Editing a nanobody against a DUF1579 protein

The target is a DUF1579 domain-containing protein from Nocardiopsaceae, and the sequence used here may be just one domain of it.

Target sequence: MDVKESLSGLVGDWTGTNRLRMMPGDAYGESAASATVSFGAKGSLATIAYTWAYQGGPHEGLLVIGNGGKPDELVAVWADSWHQGPQWMECRGAIGADGVLNVRGSYAEDAGWRIRVDPNDPAHLRLAMDNIMPGADYQVVEAIYSRPE

The binder is a 126-residue nanobody (VHH). Numbering runs sequentially along each chain and follows no antibody scheme.

Starting design: QVQLVESGGGSVQAGGSLRLSCAASGNTSSIKTMGWFRQAPGKEREGVAALNTYDDNTYYADSVKGRFTVSLDNAKNTVYLQMNSLKPEDTALYYCAAVRSYSLASLFFPALIDYWGQGTQVTVSA

Predicted structure:
Amino acid sequence: MDVKESLSGLVGDWTGTNRLRMMPGDAYGESAASATVSFGAKGSLATIAYTWAYQGGPHEGLLVIGNGGKPDELVAVWADSWHQGPQWMECRGAIGADGVLNVRGSYAEDAGWRIRVDPNDPAHLRLAMDNIMPGADYQVVEAIYSRPE
Amino acid sequence: QVQLVESGGGSVQAGGSLRLSCAASGNTSSIKTMGWFRQAPGKEREGVAALNTYDDNTYYADSVKGRFTVSLDNAKNTVYLQMNSLKPEDTALYYCAAVRSYSLASLFFPALIDYWGQGTQVTVSA
């Protein structure tokens, strides 16, 4: 399985809701969200460009996912105007046995960030992000999208 | 090294306001995110508000949203916390914190903080 096979059913435009919390006990805050899934380099990579908002301000992010050197292996880069400031994150991972794309990068010495893309329901794009540290591995972002009318 | 010095703490009645300041000195160009933590007696230190220094994006704990405002004066390397509509539950020792990462997630866990201030007491009476 590769990026093209995994994401081909999701190409195009999406609208939905972004949910964000910062700590495991916090309630999620919601914002309207959009996403566009595209292929580049004749399917050798995919881009997921998305929008969301925090406290009245618009934000956007970009995830670029490519194939690694092994079957199911993924490489990715991620940038987000709120989470990341001016920097991007290099991530690596794999397509799981459940078909979910999982990539992980690092933002501090003992702290990681996992991005998950679930392609298994062609009617919904699902994007999630997790904070990973010693003693904590929990979801921070859940974005769920449907095809626009 | 970076040193952080808080000021502006004190006592106020519920409904009142206070403004905390935190001046950074030393190698301040290494600081990418700044914010505030607080610790009430018998509780763990918790994140209150944060911003990154690139574009002033902010984060607030749910318990302070709409009442507290974090801001940065880059020319003075000083972060502020404006606290309005104070409640007795806001009584705590307030700490300035700074990290060398733009990731706002760094400000949620005390273990990820690179620099701490000494703390300034805020006391809110009923």

The site combines strand residues of the target, including Tyr54, Tyr107, Trp113, Asn131, Met133 and Tyr138, with loops carrying Met22, Met23 and the stretch from Ser81 to Gln87. The nanobody meets it mainly through CDR2 and CDR3. All structures and binding effects described here are computer predictions, with nothing measured. Each round makes one edit to the current lead, initially the starting design, and is judged against it.

Round 1. Phe109Ile, in CDR3, is predicted to be neutral. The phenylalanine rests against the target's Met23, Met133 and Tyr138, whereas the smaller isoleucine reaches only Met133. Meanwhile the binder's Tyr59 gains a hydrogen bond to target Asp26 and contact with target Tyr54 and Trp82, which may offset the loss. The starting design remains the current lead.

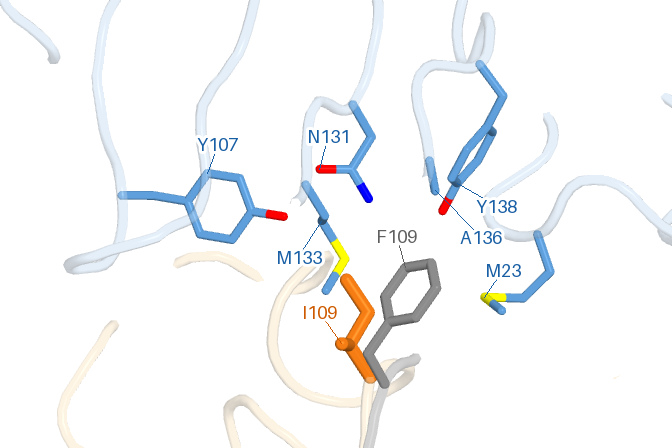
Phe109Ile near target Met23, Met133 and Tyr138, with the old side chain gray, the new one orange and target residues blue. Dashes in these pictures mark polar contacts in a single prediction; the text goes by what most predictions agree on, which may be fewer bonds.

Round 2. With Tyr102Glu in CDR3, the design is expected to be a much weaker binder. The tyrosine lies against the target's Pro86 and Gln87, and proline is a common partner for aromatic rings. Glutamate replaces that broad face with a negative charge. The variant cannot be placed reliably on the target, so its contacts are unknown, and it is dropped.

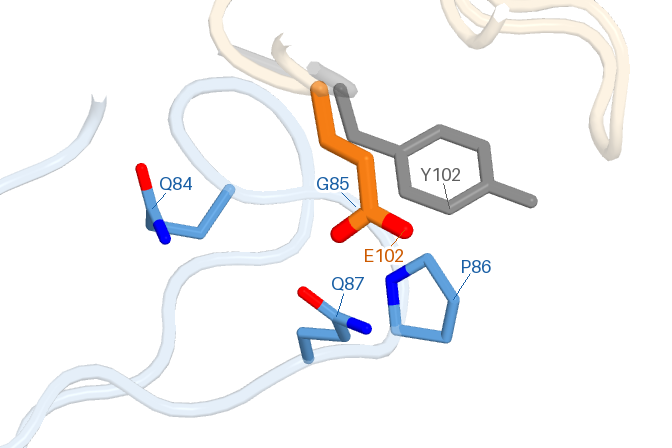
Tyr102Glu beside target Gln84, Gly85, Pro86 and Gln87.

Round 3. The CDR2 edit Tyr59Thr is predicted to be deleterious. Tyrosine touches the target's Met22, while threonine instead hydrogen-bonds to target Tyr54 and contacts it and Trp82. Elsewhere, the binder's Ala105 loses touch with target Tyr107. The new bond apparently cannot make up for the missing ring and the change in CDR3, and Tyr59 stays.

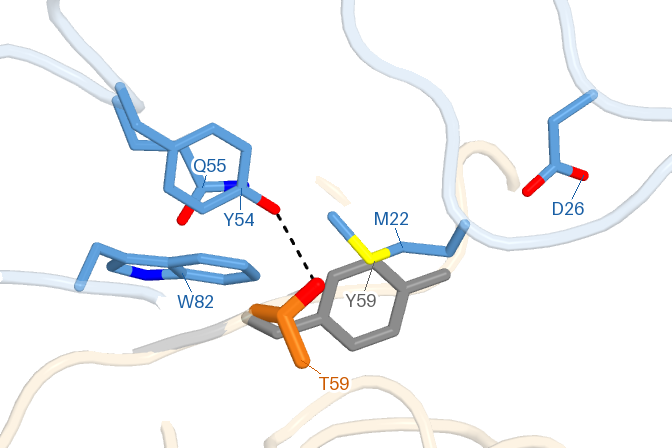
Tyr59Thr among target Met22, Asp26, Tyr54, Gln55 and Trp82.

Round 4. Phe109His, in CDR3, is predicted to be beneficial. Of phenylalanine's three target partners, histidine keeps only Met133, and the binder's Phe108 also loses target Met23. In exchange, binder Ser103 hydrogen-bonds to target Gln84 and binder Ala105 reaches target Trp113. Isoleucine kept the same partner without a benefit, so the gain may come from how the loop settles around a small polar ring. This variant becomes the current lead.

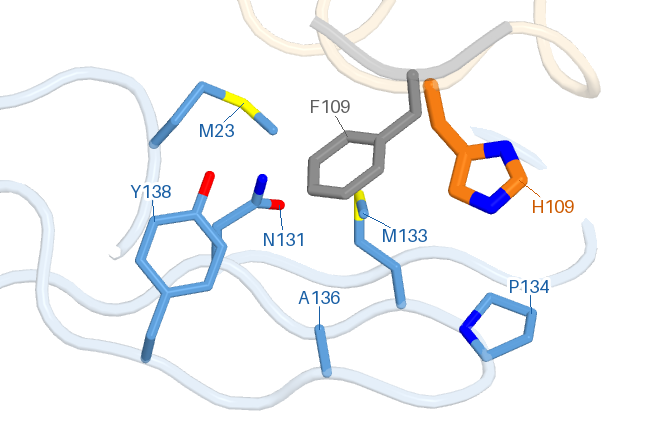
Phe109His with target Met23, Asn131, Met133 and Tyr138.

Round 5. The CDR3 edit Tyr102Ile is expected to give a far weaker binder. The contacts of tyrosine with target Pro86 and Gln87 give way to a model too uncertain to interpret. Isoleucine is hydrophobic, but also short and branched, which suggests that nonpolar character alone cannot stand in for a flat ring here. The edit is discarded.

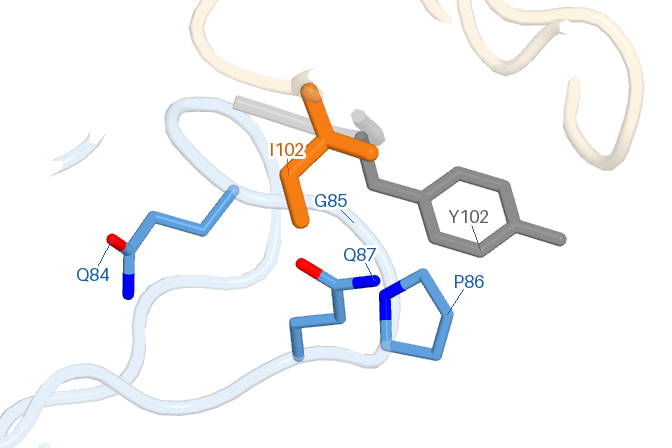
Tyr102Ile next to the target loop from Gln84 to Gln87.

Round 6. For Phe108Pro, also in CDR3, the prediction is strongly deleterious. In the current lead the phenylalanine leans on target Met22; with proline, no dependable binding arrangement emerges. Proline has little reach, restricts the backbone and lacks an amide hydrogen, so it may distort the loop as well as remove a contact. Phe108 is retained.

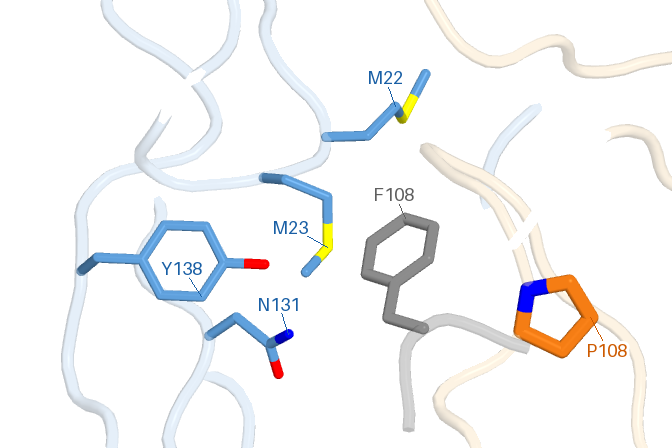
Phe108Pro laid onto the earlier design's pose, with target Met22, Met23, Asn131 and Tyr138.

Round 7. Ala105Met, in CDR3, is expected to make a stronger binder. Methionine keeps alanine's contacts with target Tyr107 and Trp113 and extends to Asn131. The binder's Phe108 and His109 both regain target Met23, and His109 hydrogen-bonds to Asn131, although binder Ser103 and Leu104 lose hydrogen bonds to target Gln84 and His83, respectively. A long, flexible, nonpolar side chain probably fills space beside the aromatic rings that alanine leaves empty. The current lead now carries Met105 and His109.

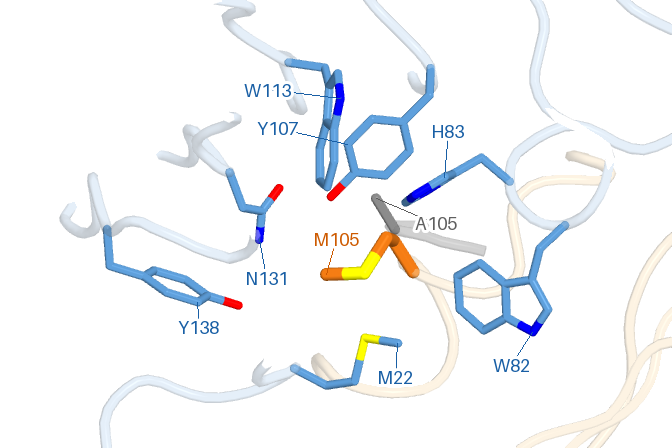
Ala105Met amid target Trp82, Tyr107, Trp113 and Asn131.

Round 8. Tyr102Arg, in CDR3, is predicted to be highly deleterious. By now the tyrosine covers target Gly85, Pro86 and Gln87, of which arginine retains only Gln87. Length and a positive charge seem poor substitutes for a ring lying along the glycine and proline. The current lead is unchanged.

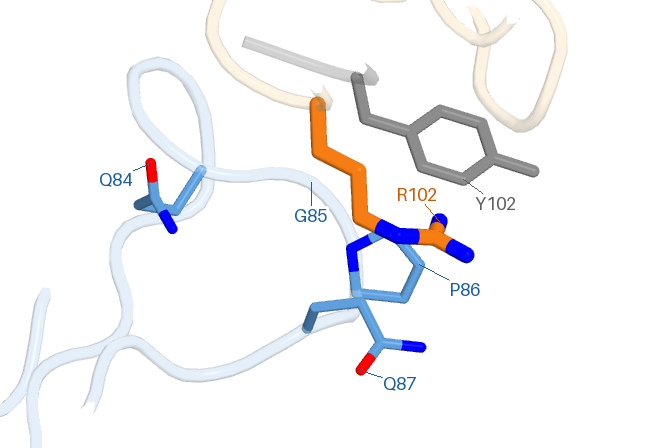
Tyr102Arg alongside target Gln84, Gly85, Pro86 and Gln87.

Round 9. A weaker binder is expected from the CDR3 edit Ser106Lys. Serine only grazes target Tyr107 and Ala108, while lysine presses against both. However, the binder's Ser101 loses its hydrogen bond to the backbone of target Tyr107. The extra bulk plausibly disturbs a more useful interaction next door, and the edit is not kept.

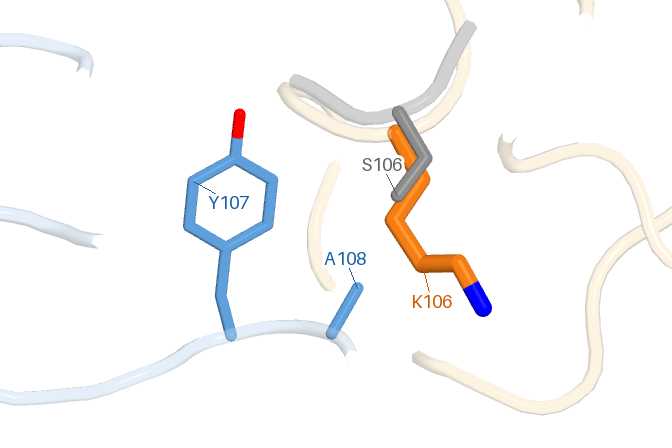
Ser106Lys beside target Tyr107 and Ala108.

Round 10. Asn52Asp, in CDR2, is predicted to be deleterious. Both side chains make only glancing contact with target Gly85, so the contacts do not explain the result. One possibility is that a negative charge is costly here without a partner. Asn52 remains.

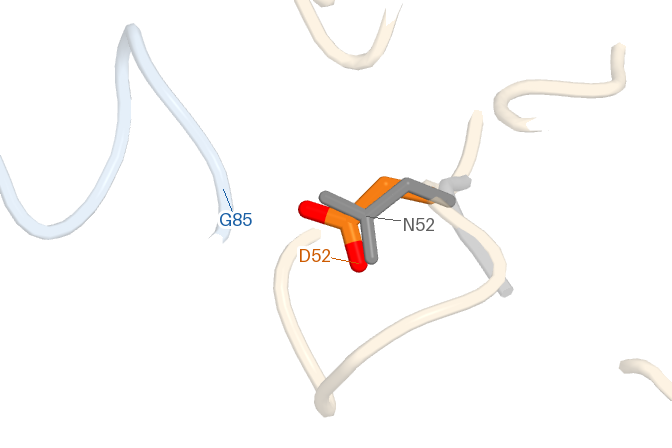
Asn52Asp near target Gly85.

Round 11. The predicted effect of Phe108Leu in CDR3 is neutral. Leucine sits against target Met22 and Met23 just as phenylalanine does. Taken with the proline result, this suggests that the methionines need a sizeable hydrophobic partner on an ordinary backbone, and that it need not be aromatic. With nothing gained, the current lead keeps Phe108.

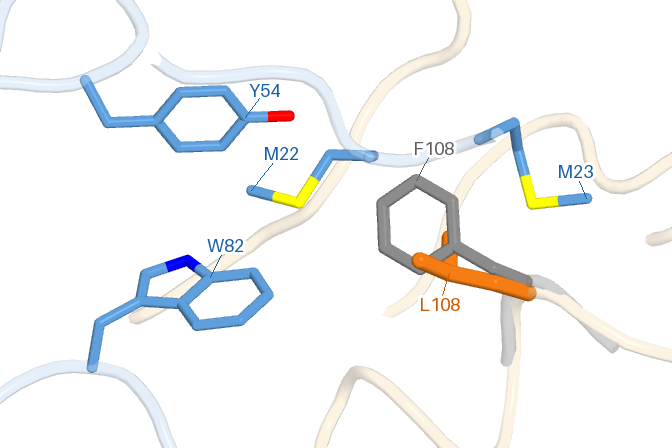
Phe108Leu with target Met22, Met23, Tyr54 and Trp82.

Round 12. Thr58Val, in CDR2, is expected to leave binding about the same. Threonine hydrogen-bonds through its backbone to target Trp82; the similarly shaped valine merely brushes target Tyr54, Gln55 and Trp82. Neither that bond nor the threonine hydroxyl appears decisive. The edit is not carried forward.

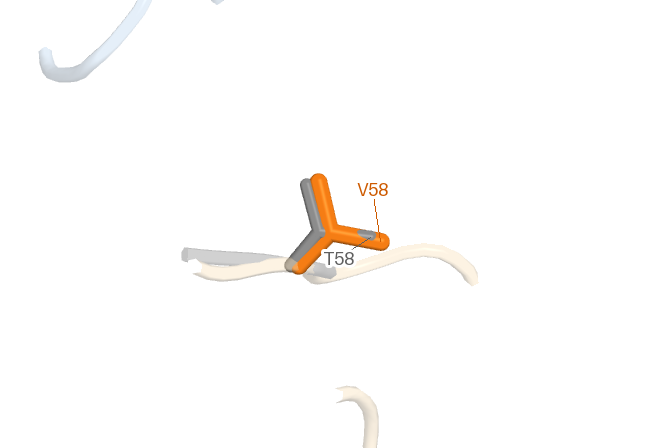
Thr58Val, with no target residue close enough to be drawn.

Round 13. With Tyr59Asp in CDR2, a weaker binder is expected. In the current lead the tyrosine contacts target Tyr54. Aspartate hydrogen-bonds to that residue and also touches target Met22 and Trp82, while binder Thr58 gains a hydrogen bond to target Gln55. But the binder's Asp62 comes close to the like-charged target Asp26, and binder Lys65 and Phe108 lose target Gln55 and Met23, respectively. As with threonine, a short polar residue seems to shift the interface at a net cost, so Tyr59 stays.

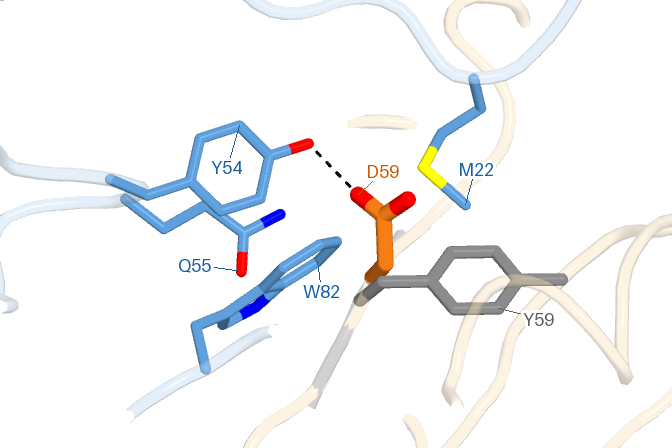
Tyr59Asp among target Met22, Tyr54, Gln55 and Trp82.

Round 14. Leu112Lys, in CDR3, is predicted to be severely deleterious. Leucine nestles against target Tyr107, Ala111 and Met133. Lysine leaves all three, touching target Ala108 and hydrogen-bonding to the backbone of Glu109. The binder's Met105 and Phe108 also lose target Asn131 and Met23, respectively. The charged side chain probably avoids this hydrophobic patch and loosens the surrounding loop. It is rejected.

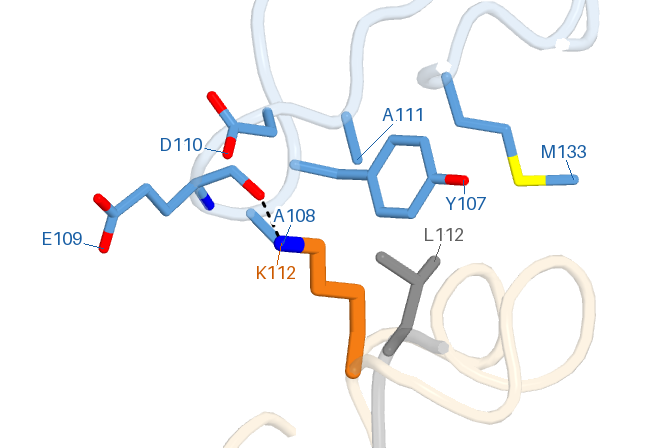
Leu112Lys with target Tyr107, Ala108, Glu109, Ala111 and Met133.

Round 15. The CDR3 edit Ser101Leu is predicted to be deleterious. Serine hydrogen-bonds to the backbone of target Tyr107, whereas leucine has no hydroxyl and simply contacts target Ala108. Farther off, binder Tyr59 gains a hydrogen bond to the target's Met22 backbone, but binder Asp62 meets the like-charged target Asp26 and binder Lys65 loses target Gln55. The missing serine bond is a likely cause, and Ser101 is kept.

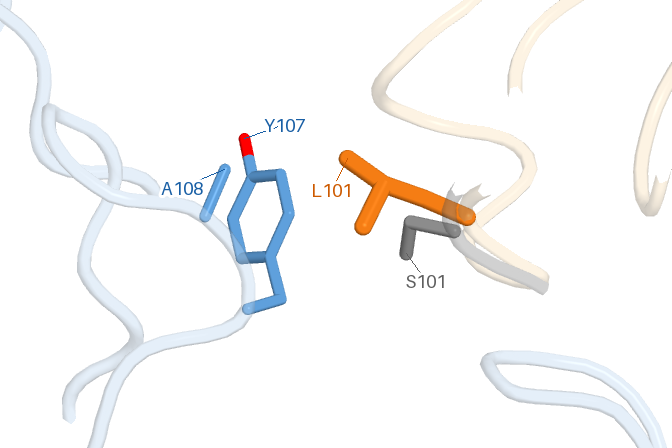
Ser101Leu next to target Tyr107 and Ala108.

Round 16. A stronger binder is expected from Tyr54Trp in the nanobody's CDR2. Both rings lie against target Gly85 and Pro86, so the gain comes without any new partner. Glycine leaves the backbone exposed, and the broader indole may cover it and the proline more fully. Trp54 joins Met105 and His109 in the current lead.

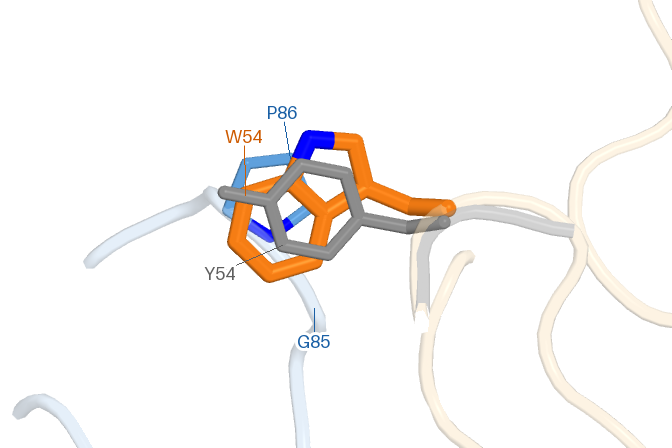
The binder's Tyr54Trp edit beside target Gly85 and Pro86.

Round 17. Tyr102His, in CDR3, is expected to yield a much weaker binder. Tyrosine now spans target Gln84 through Gln87, but histidine reaches only Pro86 and Gln87. The binder's Trp54 also loses target Gly85, and its Phe108 loses target Trp82. Even another aromatic ring falls short, which points to tyrosine's size and shape as what this loop favors. The edit is dropped.

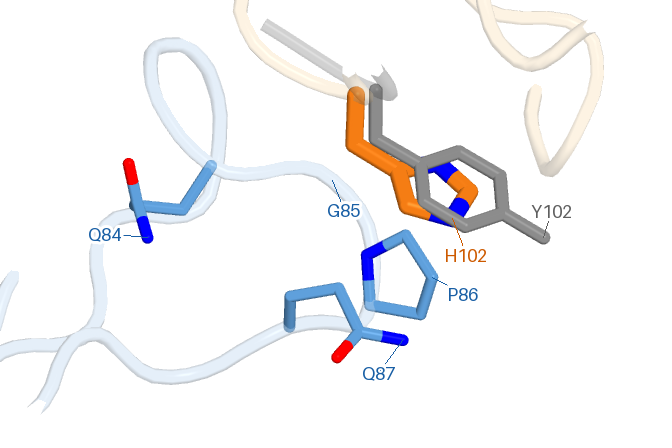
Tyr102His against the target segment Gln84 to Gln87.

Round 18. Ser101Glu, in CDR3, is predicted to be deleterious. Like leucine, glutamate trades the hydrogen bond to the target's Tyr107 backbone for contact with Ala108. A nonpolar and a charged replacement give the same pattern, suggesting that the short hydroxyl side chain is what matters. The current lead stands.

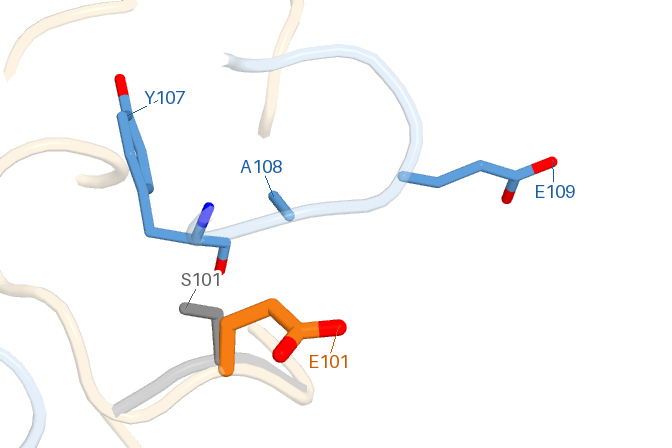
Ser101Glu near target Tyr107, Ala108 and Glu109.

The best design overall is the one from round 16, carrying Tyr54Trp, Ala105Met and Phe109His. It is expected to be a far stronger binder than the starting design, and its interface is modelled with confidence.

Final design: QVQLVESGGGSVQAGGSLRLSCAASGNTSSIKTMGWFRQAPGKEREGVAALNTWDDNTYYADSVKGRFTVSLDNAKNTVYLQMNSLKPEDTALYYCAAVRSYSLMSLFHPALIDYWGQGTQVTVSA

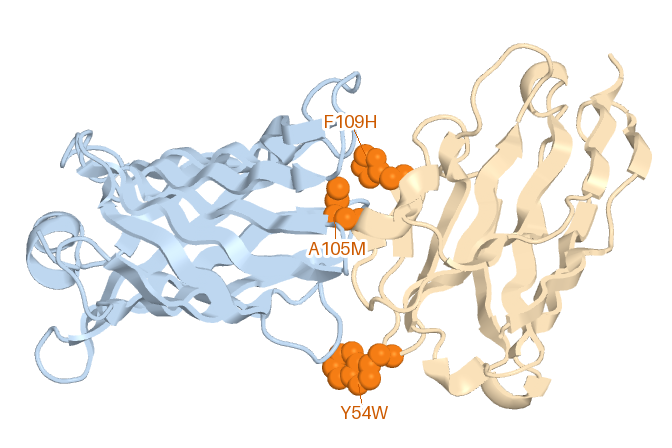
The whole final complex, with the target pale blue, the binder pale orange and the side chains that differ from the start as orange spheres.

For this target, the predictions favor large aromatic rings against the Gln84 to Gln87 loop. Binder position 102 wants tyrosine, with every tested replacement predicted to be strongly deleterious, and binder position 54 prefers tryptophan to tyrosine over target Gly85 and Pro86.

They also favor hydrophobic side chains along the rest of CDR3: methionine at 105 against target Trp82, Tyr107, Trp113 and Asn131; phenylalanine or leucine at 108 against target Met22 and Met23; and leucine at 112 against target Tyr107, Ala111 and Met133. The preferred polar residues include serine at 101, bonded to the target's Tyr107 backbone, and histidine at 109, which in the final model hydrogen-bonds to target Asn131 and Tyr138. In CDR2, tyrosine is favored at 59, while 58 accepts threonine or valine.

The models argue against proline at binder position 108, larger side chains at 101, short polar ones at 59, and the charges tried at 52, 59, 101, 102, 106 and 112. Extra contact at one residue is no guarantee of a predicted gain, especially when its neighbors lose their hold on the target.